Reshaping a minibinder for a fungal ferroxidase

The surface this binder covers is mostly a run of beta strands and their adjoining loops, where an exposed tryptophan and a few valines lie among polar and charged side chains. The target is a fungal ferroxidase, and the binder is a 64-residue miniprotein with two helices.

Target sequence: MDHLTEYLEEKLDELDVDGSDVEYSLSTCGKSGVLTVKLGDRGTYVINKQPPNKQIWLSSPISGPKRYDYDLDHRVWFYHRDGDLMHDLLNRELRELLGDETISVDLAEQED

Starting binder: SEELLKKMIKILENGARQIKGWKEFAEKDAENEDEKEIAGEFMRIYLKDTAKQVFELLKKLLNQ

All structures and effects here come from computation, and none is measured by experiment. Each step adds one or more substitutions to the reference, meaning the best design so far, and is compared with it. Substitutions always refer to the binder.

Assume E35R+F42H is introduced into the starting design. Is binding predicted to drop?

Result: Yes, sharply. Binder E35 forms a salt bridge with target R67, and arginine turns that attraction into a meeting of positive charges. Binder F42 rests against target V46, N48, W57 and S59, whereas the more polar histidine hydrogen-bonds to S59 but loses W57. Either change could be costly.

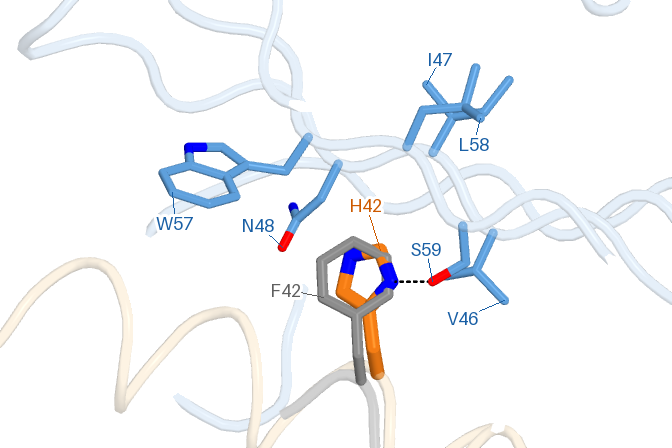
F42H near target V46, N48, W57 and S59, with the old side chain gray, the new one orange and target residues blue. Dashes in these pictures mark polar contacts in a single prediction; the description keeps to bonds found in a majority of the models.

Is I38Y+F42L predicted to gain affinity?

Result: No, predicted affinity falls steeply. Binder I38 lies against target Q50 and W57, a helical turn from F42. The variant cannot be placed on the target with confidence, so its contacts are unknown. Reshaping two neighbors of W57 at once may spoil the fit.

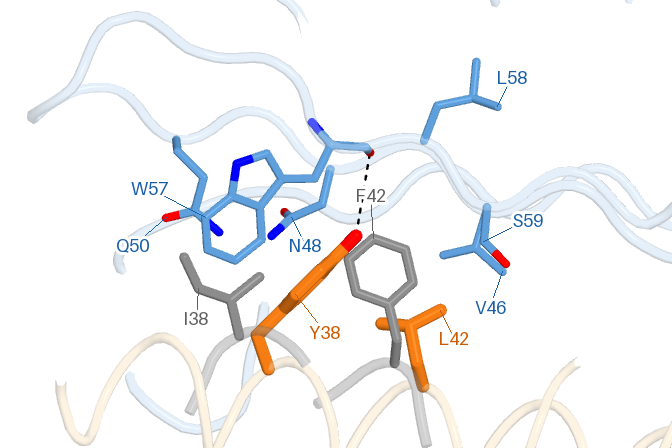
I38Y+F42L with target V46, N48, Q50 and W57.

Does E31D+F42P+Y46H gain or lose affinity in the model?

Result: It loses predicted affinity. In the binder's loop, D31 gains a salt bridge to target R67. But proline, a poor fit for a helix, gives up nearly all of F42's contacts, and H46 no longer reaches target T44 as the tyrosine does. Those losses probably outweigh the new bridge.

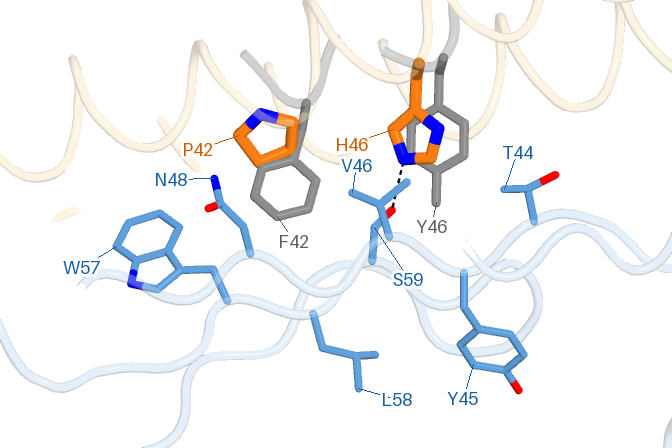
F42P+Y46H with target T44, V46, N48, W57 and S59.

Does E35Y+E41Y+D49Q leave predicted affinity intact?

Result: No, it drops a long way. Three acids leave the binder's second helix, including E35 and D49, which pair with target R67 and K38. Losing both salt bridges is a plausible cause, but the modelled complex is too uncertain to tell.

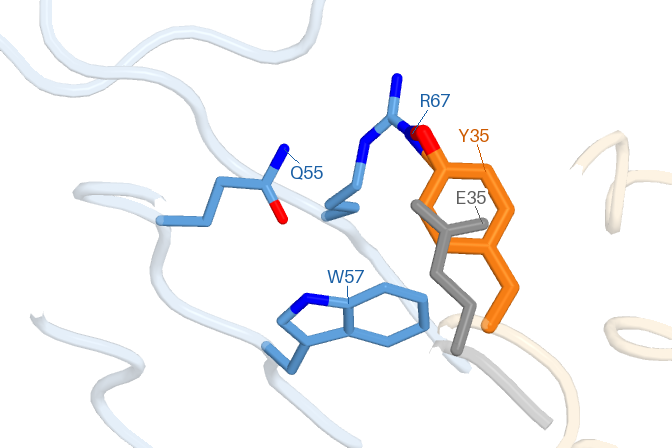
E35Y with target Q55, W57 and R67.

What happens to binding in the F25M variant?

Result: It is expected to go down. On the binder's first helix, F25 touches target W57, P65 and R67. Methionine keeps all three and adds K66, so the contacts alone don't explain the loss. A flat, rigid ring may suit this patch better than a flexible chain.

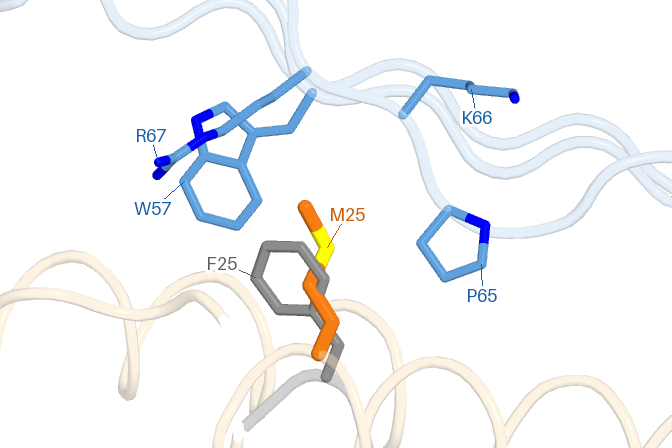
F25M with target W57, P65, K66 and R67.

Would skipping E31L+F42L+Y46F mean missing a better binder?

Result: No, predicted binding declines. Binder L31 reaches target W57, but L42 loses target V46 and S59. Without its hydroxyl, binder residue 46 also gives up its hydrogen bonds to target T44 and S59. The thinner coverage of these strands is the likely problem.

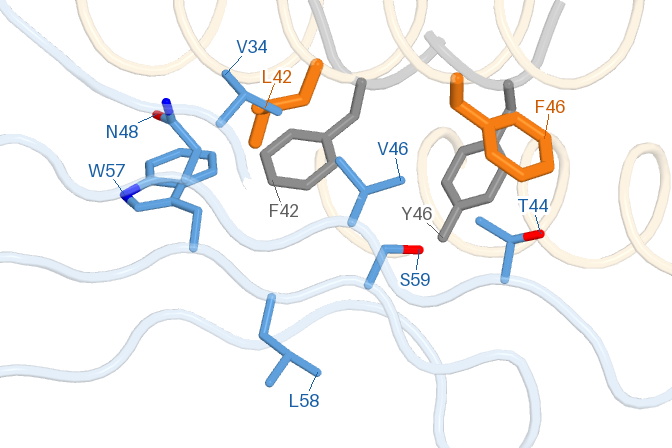
F42L+Y46F with target T44, V46, N48, W57 and S59.

Assume F25W+D49Y is introduced. Is binding predicted to drop?

Result: Yes, it is predicted to weaken. Binder W25 keeps target W57 and P65 but loses R67. Binder Y49 lies against target T36 and K38 and hydrogen-bonds to E23, replacing the aspartate's salt bridge to K38 and hydrogen bond to T44. The two effects can't be separated.

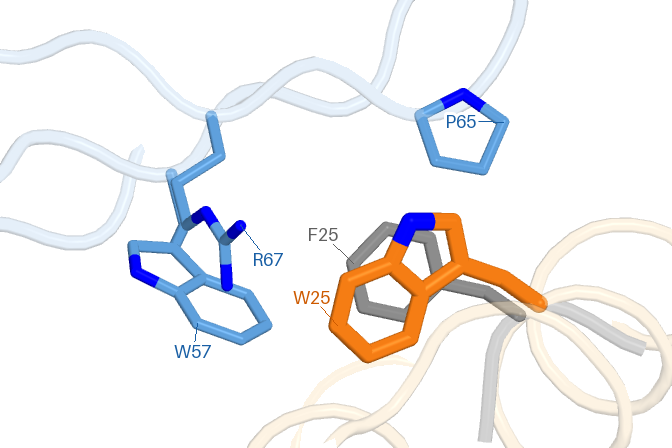
F25W with target W57, P65 and R67.

Is G21E+A39V+E41S predicted to gain affinity?

Result: No, it reduces predicted affinity. Binder E21 and V39 make closer contact with target P65 and W57, respectively, while S41 only grazes target N48. Elsewhere, binder Q18, Y46 and D49 each lose a polar link, which suggests that the added bulk unsettles the fit.

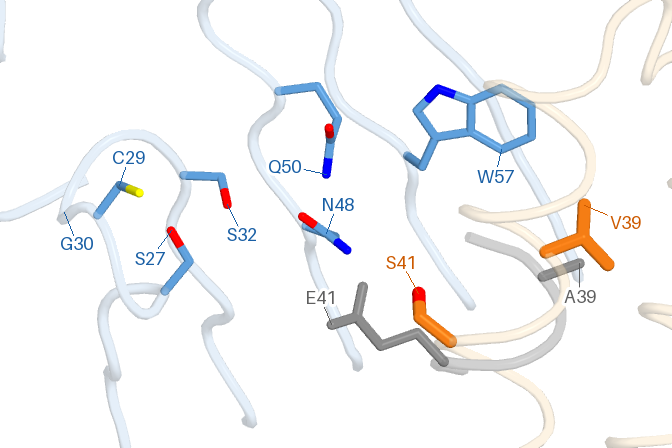
A39V+E41S with target S27, S32, N48 and W57.

Does G21R+F42M gain or lose affinity in the model?

Result: It gains predicted affinity. Binder G21 hardly reaches target P65, but arginine stretches along that loop, lying against G64 and P65 and hydrogen-bonding to the backbone of S60, P61 and I62. Backbone carbonyls are natural partners for its many hydrogen-bond donors. Binder M42 keeps target V46, N48 and S59, though not W57. The arginine looks like the main contributor, but it is not tested alone. This pair becomes the reference.

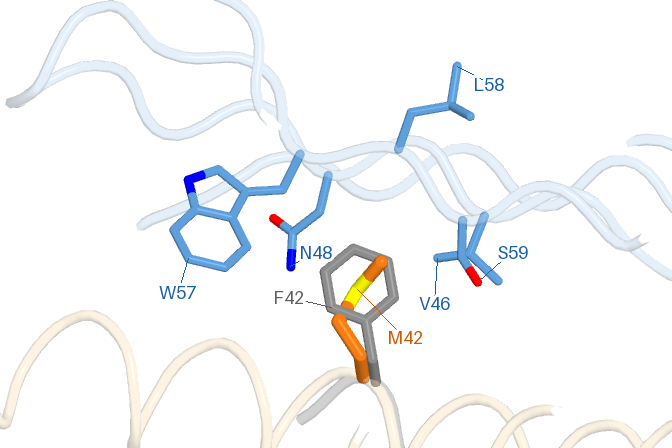
F42M with target V46, N48, W57 and S59.

Does F25Y+E35P+M42F leave predicted affinity intact?

Result: No, it falls heavily. Binder F42 regains target W57, but Y25 loses its contact with target R67 and P35 loses the salt bridge to it. Proline may also distort the second helix, and binder I38 slips off target Q50. This says little about phenylalanine versus methionine at position 42.

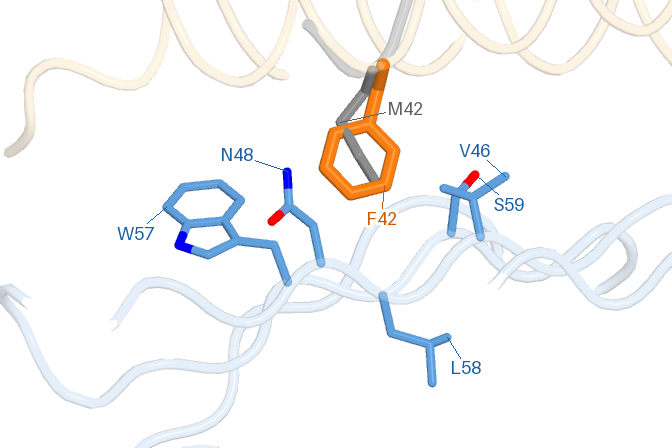
M42F with target V46, N48, W57 and S59.

What happens to binding in the D34Y variant?

Result: It is expected to go up. Binder D34, early in the second helix, has no lasting contact with the target. Tyrosine hydrogen-bonds to target Q50 and N53 and rests against N53. A long ring with a polar tip seems well suited to these amides, even though binder M42 loses touch with target S59. D34Y joins the reference.

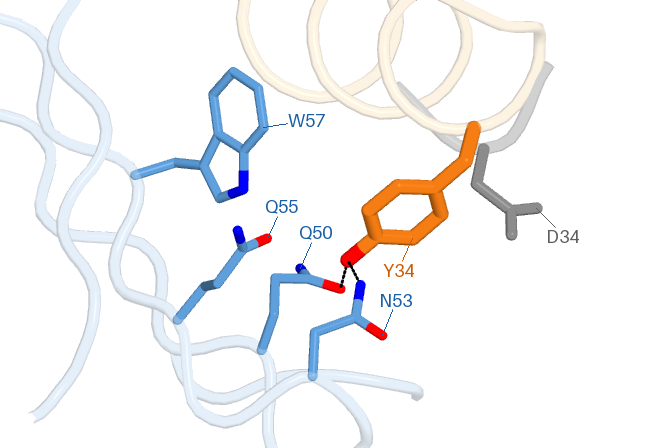
D34Y with target Q50, N53, Q55 and W57.

Would skipping K52E mean missing a better binder?

Result: No, predicted binding is about the same. Binder K52 pairs with target E23, and glutamate pairs with target K38 instead, while binder Q53 loses a hydrogen bond to target T44. Trading one salt bridge for another appears to come out even, and the reference keeps its lysine.

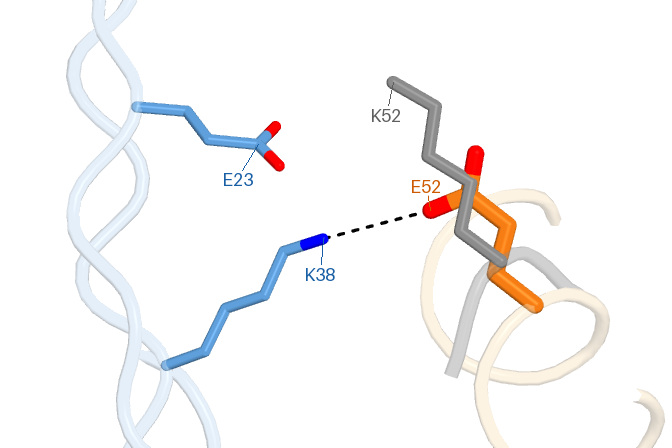
K52E with target E23 and K38.

Assume K10A+E37S+Y46F is introduced. Is binding predicted to drop?

Result: Yes, the model has it dropping. Binder A10 loses the lysine's contact with target D41, and position 37 has no regular partner either way. F46 still touches target V46 and S59 but makes none of the tyrosine's hydrogen bonds. Binder K7, N14 and Q18 lose polar links too. Suspicion again falls on the missing hydroxyl, though it shares the step with other changes.

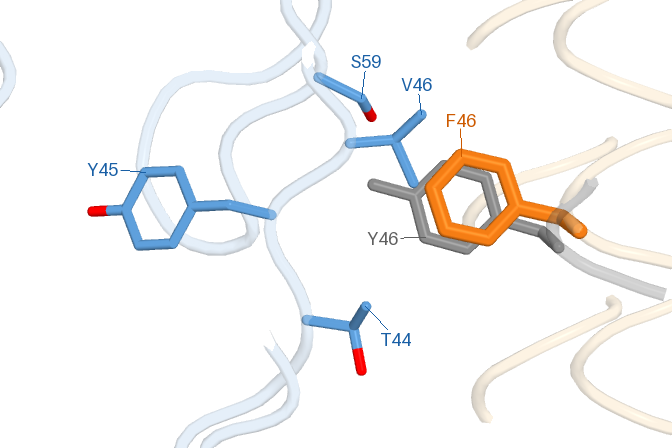
Y46F with target T44, V46 and S59.

Is K60R predicted to gain affinity?

Result: No, predicted affinity is essentially unchanged. Binder K60, near the end of the second helix, makes no consistent contact, and arginine adds a salt bridge to target D18. Such a peripheral pair may be worth little in competition with water. It is not carried forward.

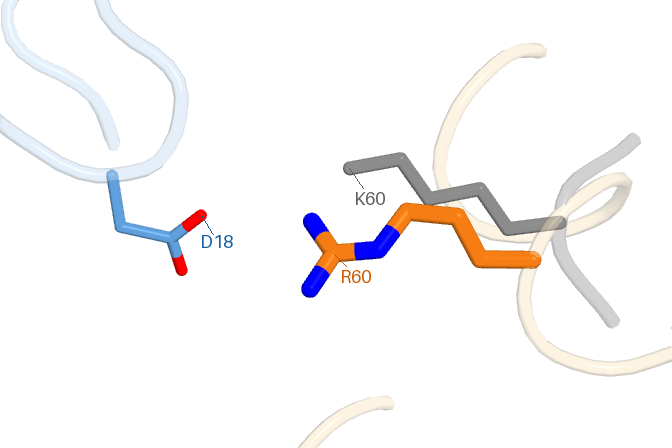
K60R with target D18.

Does K7E gain or lose affinity in the model?

Result: It loses predicted affinity. Binder K7 forms a salt bridge with target D18, and glutamate puts a negative charge beside that acid. Binder M42 also shifts its contact from target W57 to S59. Swapping attraction for repulsion is the simplest explanation.

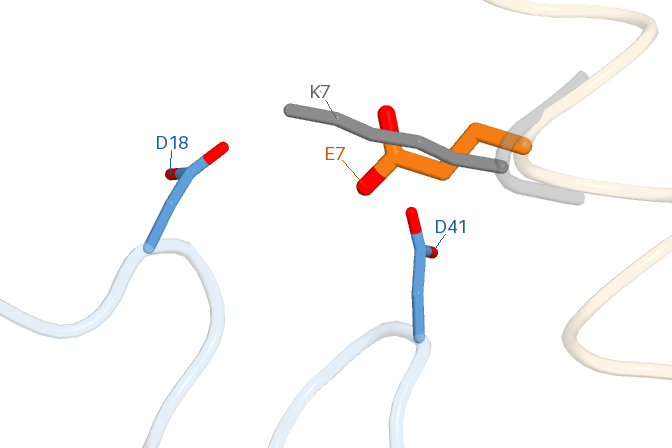
K7E with target D18 and D41.

Does N14Q+R21H leave predicted affinity intact?

Result: No, it drops. Binder Q14 preserves the asparagine's hydrogen bond to the backbone of target D41. The shorter H21 keeps target P65 but loses all the arginine's bonds to the loop backbone, which adds to the case that arginine's reach matters here.

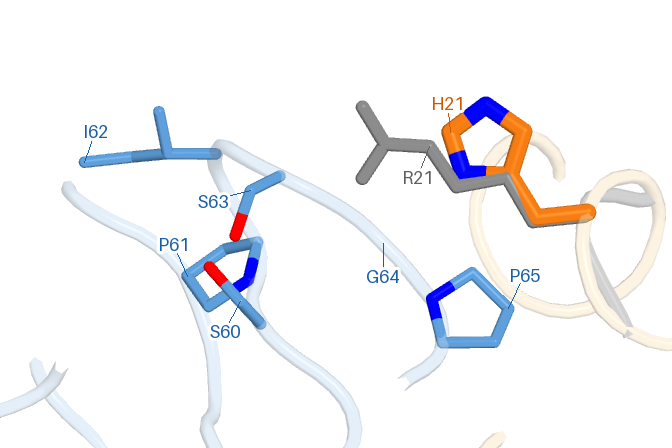
R21H with target S60, P61, I62, G64 and P65.

What happens to binding in the D29E+D49T+K52E variant?

Result: It is expected to rise. Binder E29 has no stable partner, where aspartate just brushed target R67. Binder T49 rests against target K38, giving up the aspartate's salt bridge and its contacts with target T44. Binder E52 now pairs with K38, despite sitting near target E23. Since K52E alone makes little difference, the gain seems to need at least one of the others. Perhaps removing D49 spares E52 a competing negative neighbor. All three enter the reference.

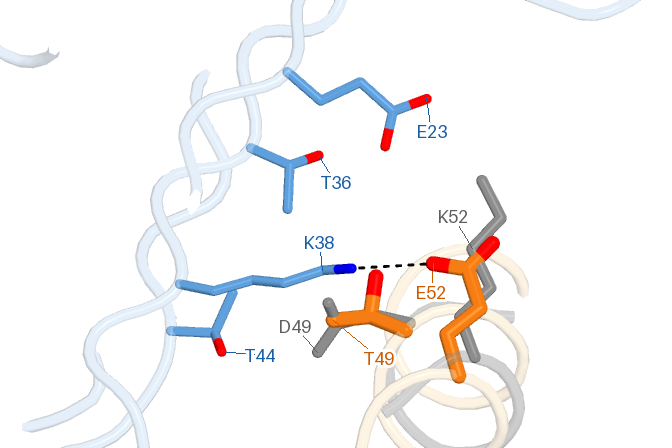
D49T+K52E with target E23, T36, K38 and T44.

Would skipping E35H mean missing a better binder?

Result: No, predicted binding declines. Like binder E35, histidine lies against target W57, but it offers target R67 only a hydrogen bond in place of a salt bridge. Binder F25 also loses target P65. Together with the earlier losing variants at position 35, this points to a preference for negative charge.

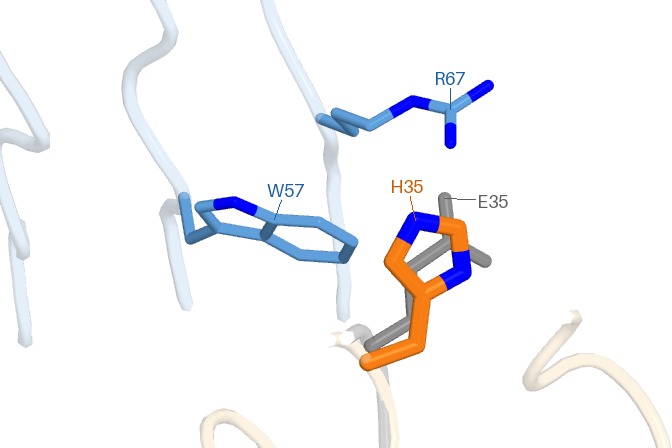
E35H with target W57 and R67.

Assume T49F is introduced. Is binding predicted to drop?

Result: Yes, by a wide margin. Phenylalanine touches target T36 instead of K38, and on the binder's other helix K7, N14 and Q18 each lose a polar link. The large ring may push the binder out of position, which would also fit the earlier loss with tyrosine here.

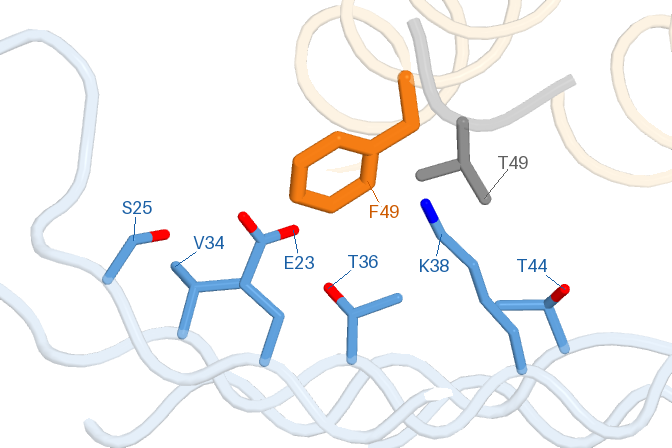
T49F with target V34, T36, K38 and T44.

The best design overall carries G21R+D29E+D34Y+F42M+D49T+K52E. It is predicted to bind far better than the starting design, and its interface is modelled with confidence.

Final binder: SEELLKKMIKILENGARQIKRWKEFAEKEAENEYEKEIAGEMMRIYLKTTAEQVFELLKKLLNQ

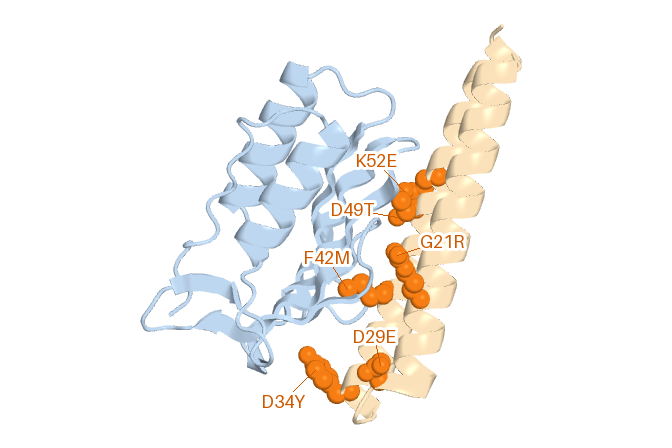
The final complex, with the target pale blue, the binder pale orange and the side chains that differ from the start as orange spheres.

The predictions favor a hydrophobic center over target W57, P65, V46 and V34, supplied by binder W22, F25, I38, M42 and I45. Phenylalanine does better than methionine at position 25, while position 42 accepts either. Around that center, they favor side chains that both pack and hydrogen-bond: binder R21 along the target's S60 to P65 loop, Y34 at target Q50 and N53, and Y46 at target T44 and S59.

At the edges, the predictions favor matched charges, with binder K7 facing target D18, E35 facing target R67, and E52 facing target K38 alongside a small, neutral T49. They argue against reversing the charge at binder position 7, removing it at 35, or placing a large ring at 49. With less certainty, because these changes come only in combinations, they also disfavor proline in the second helix and the loss of binder Y46's hydroxyl.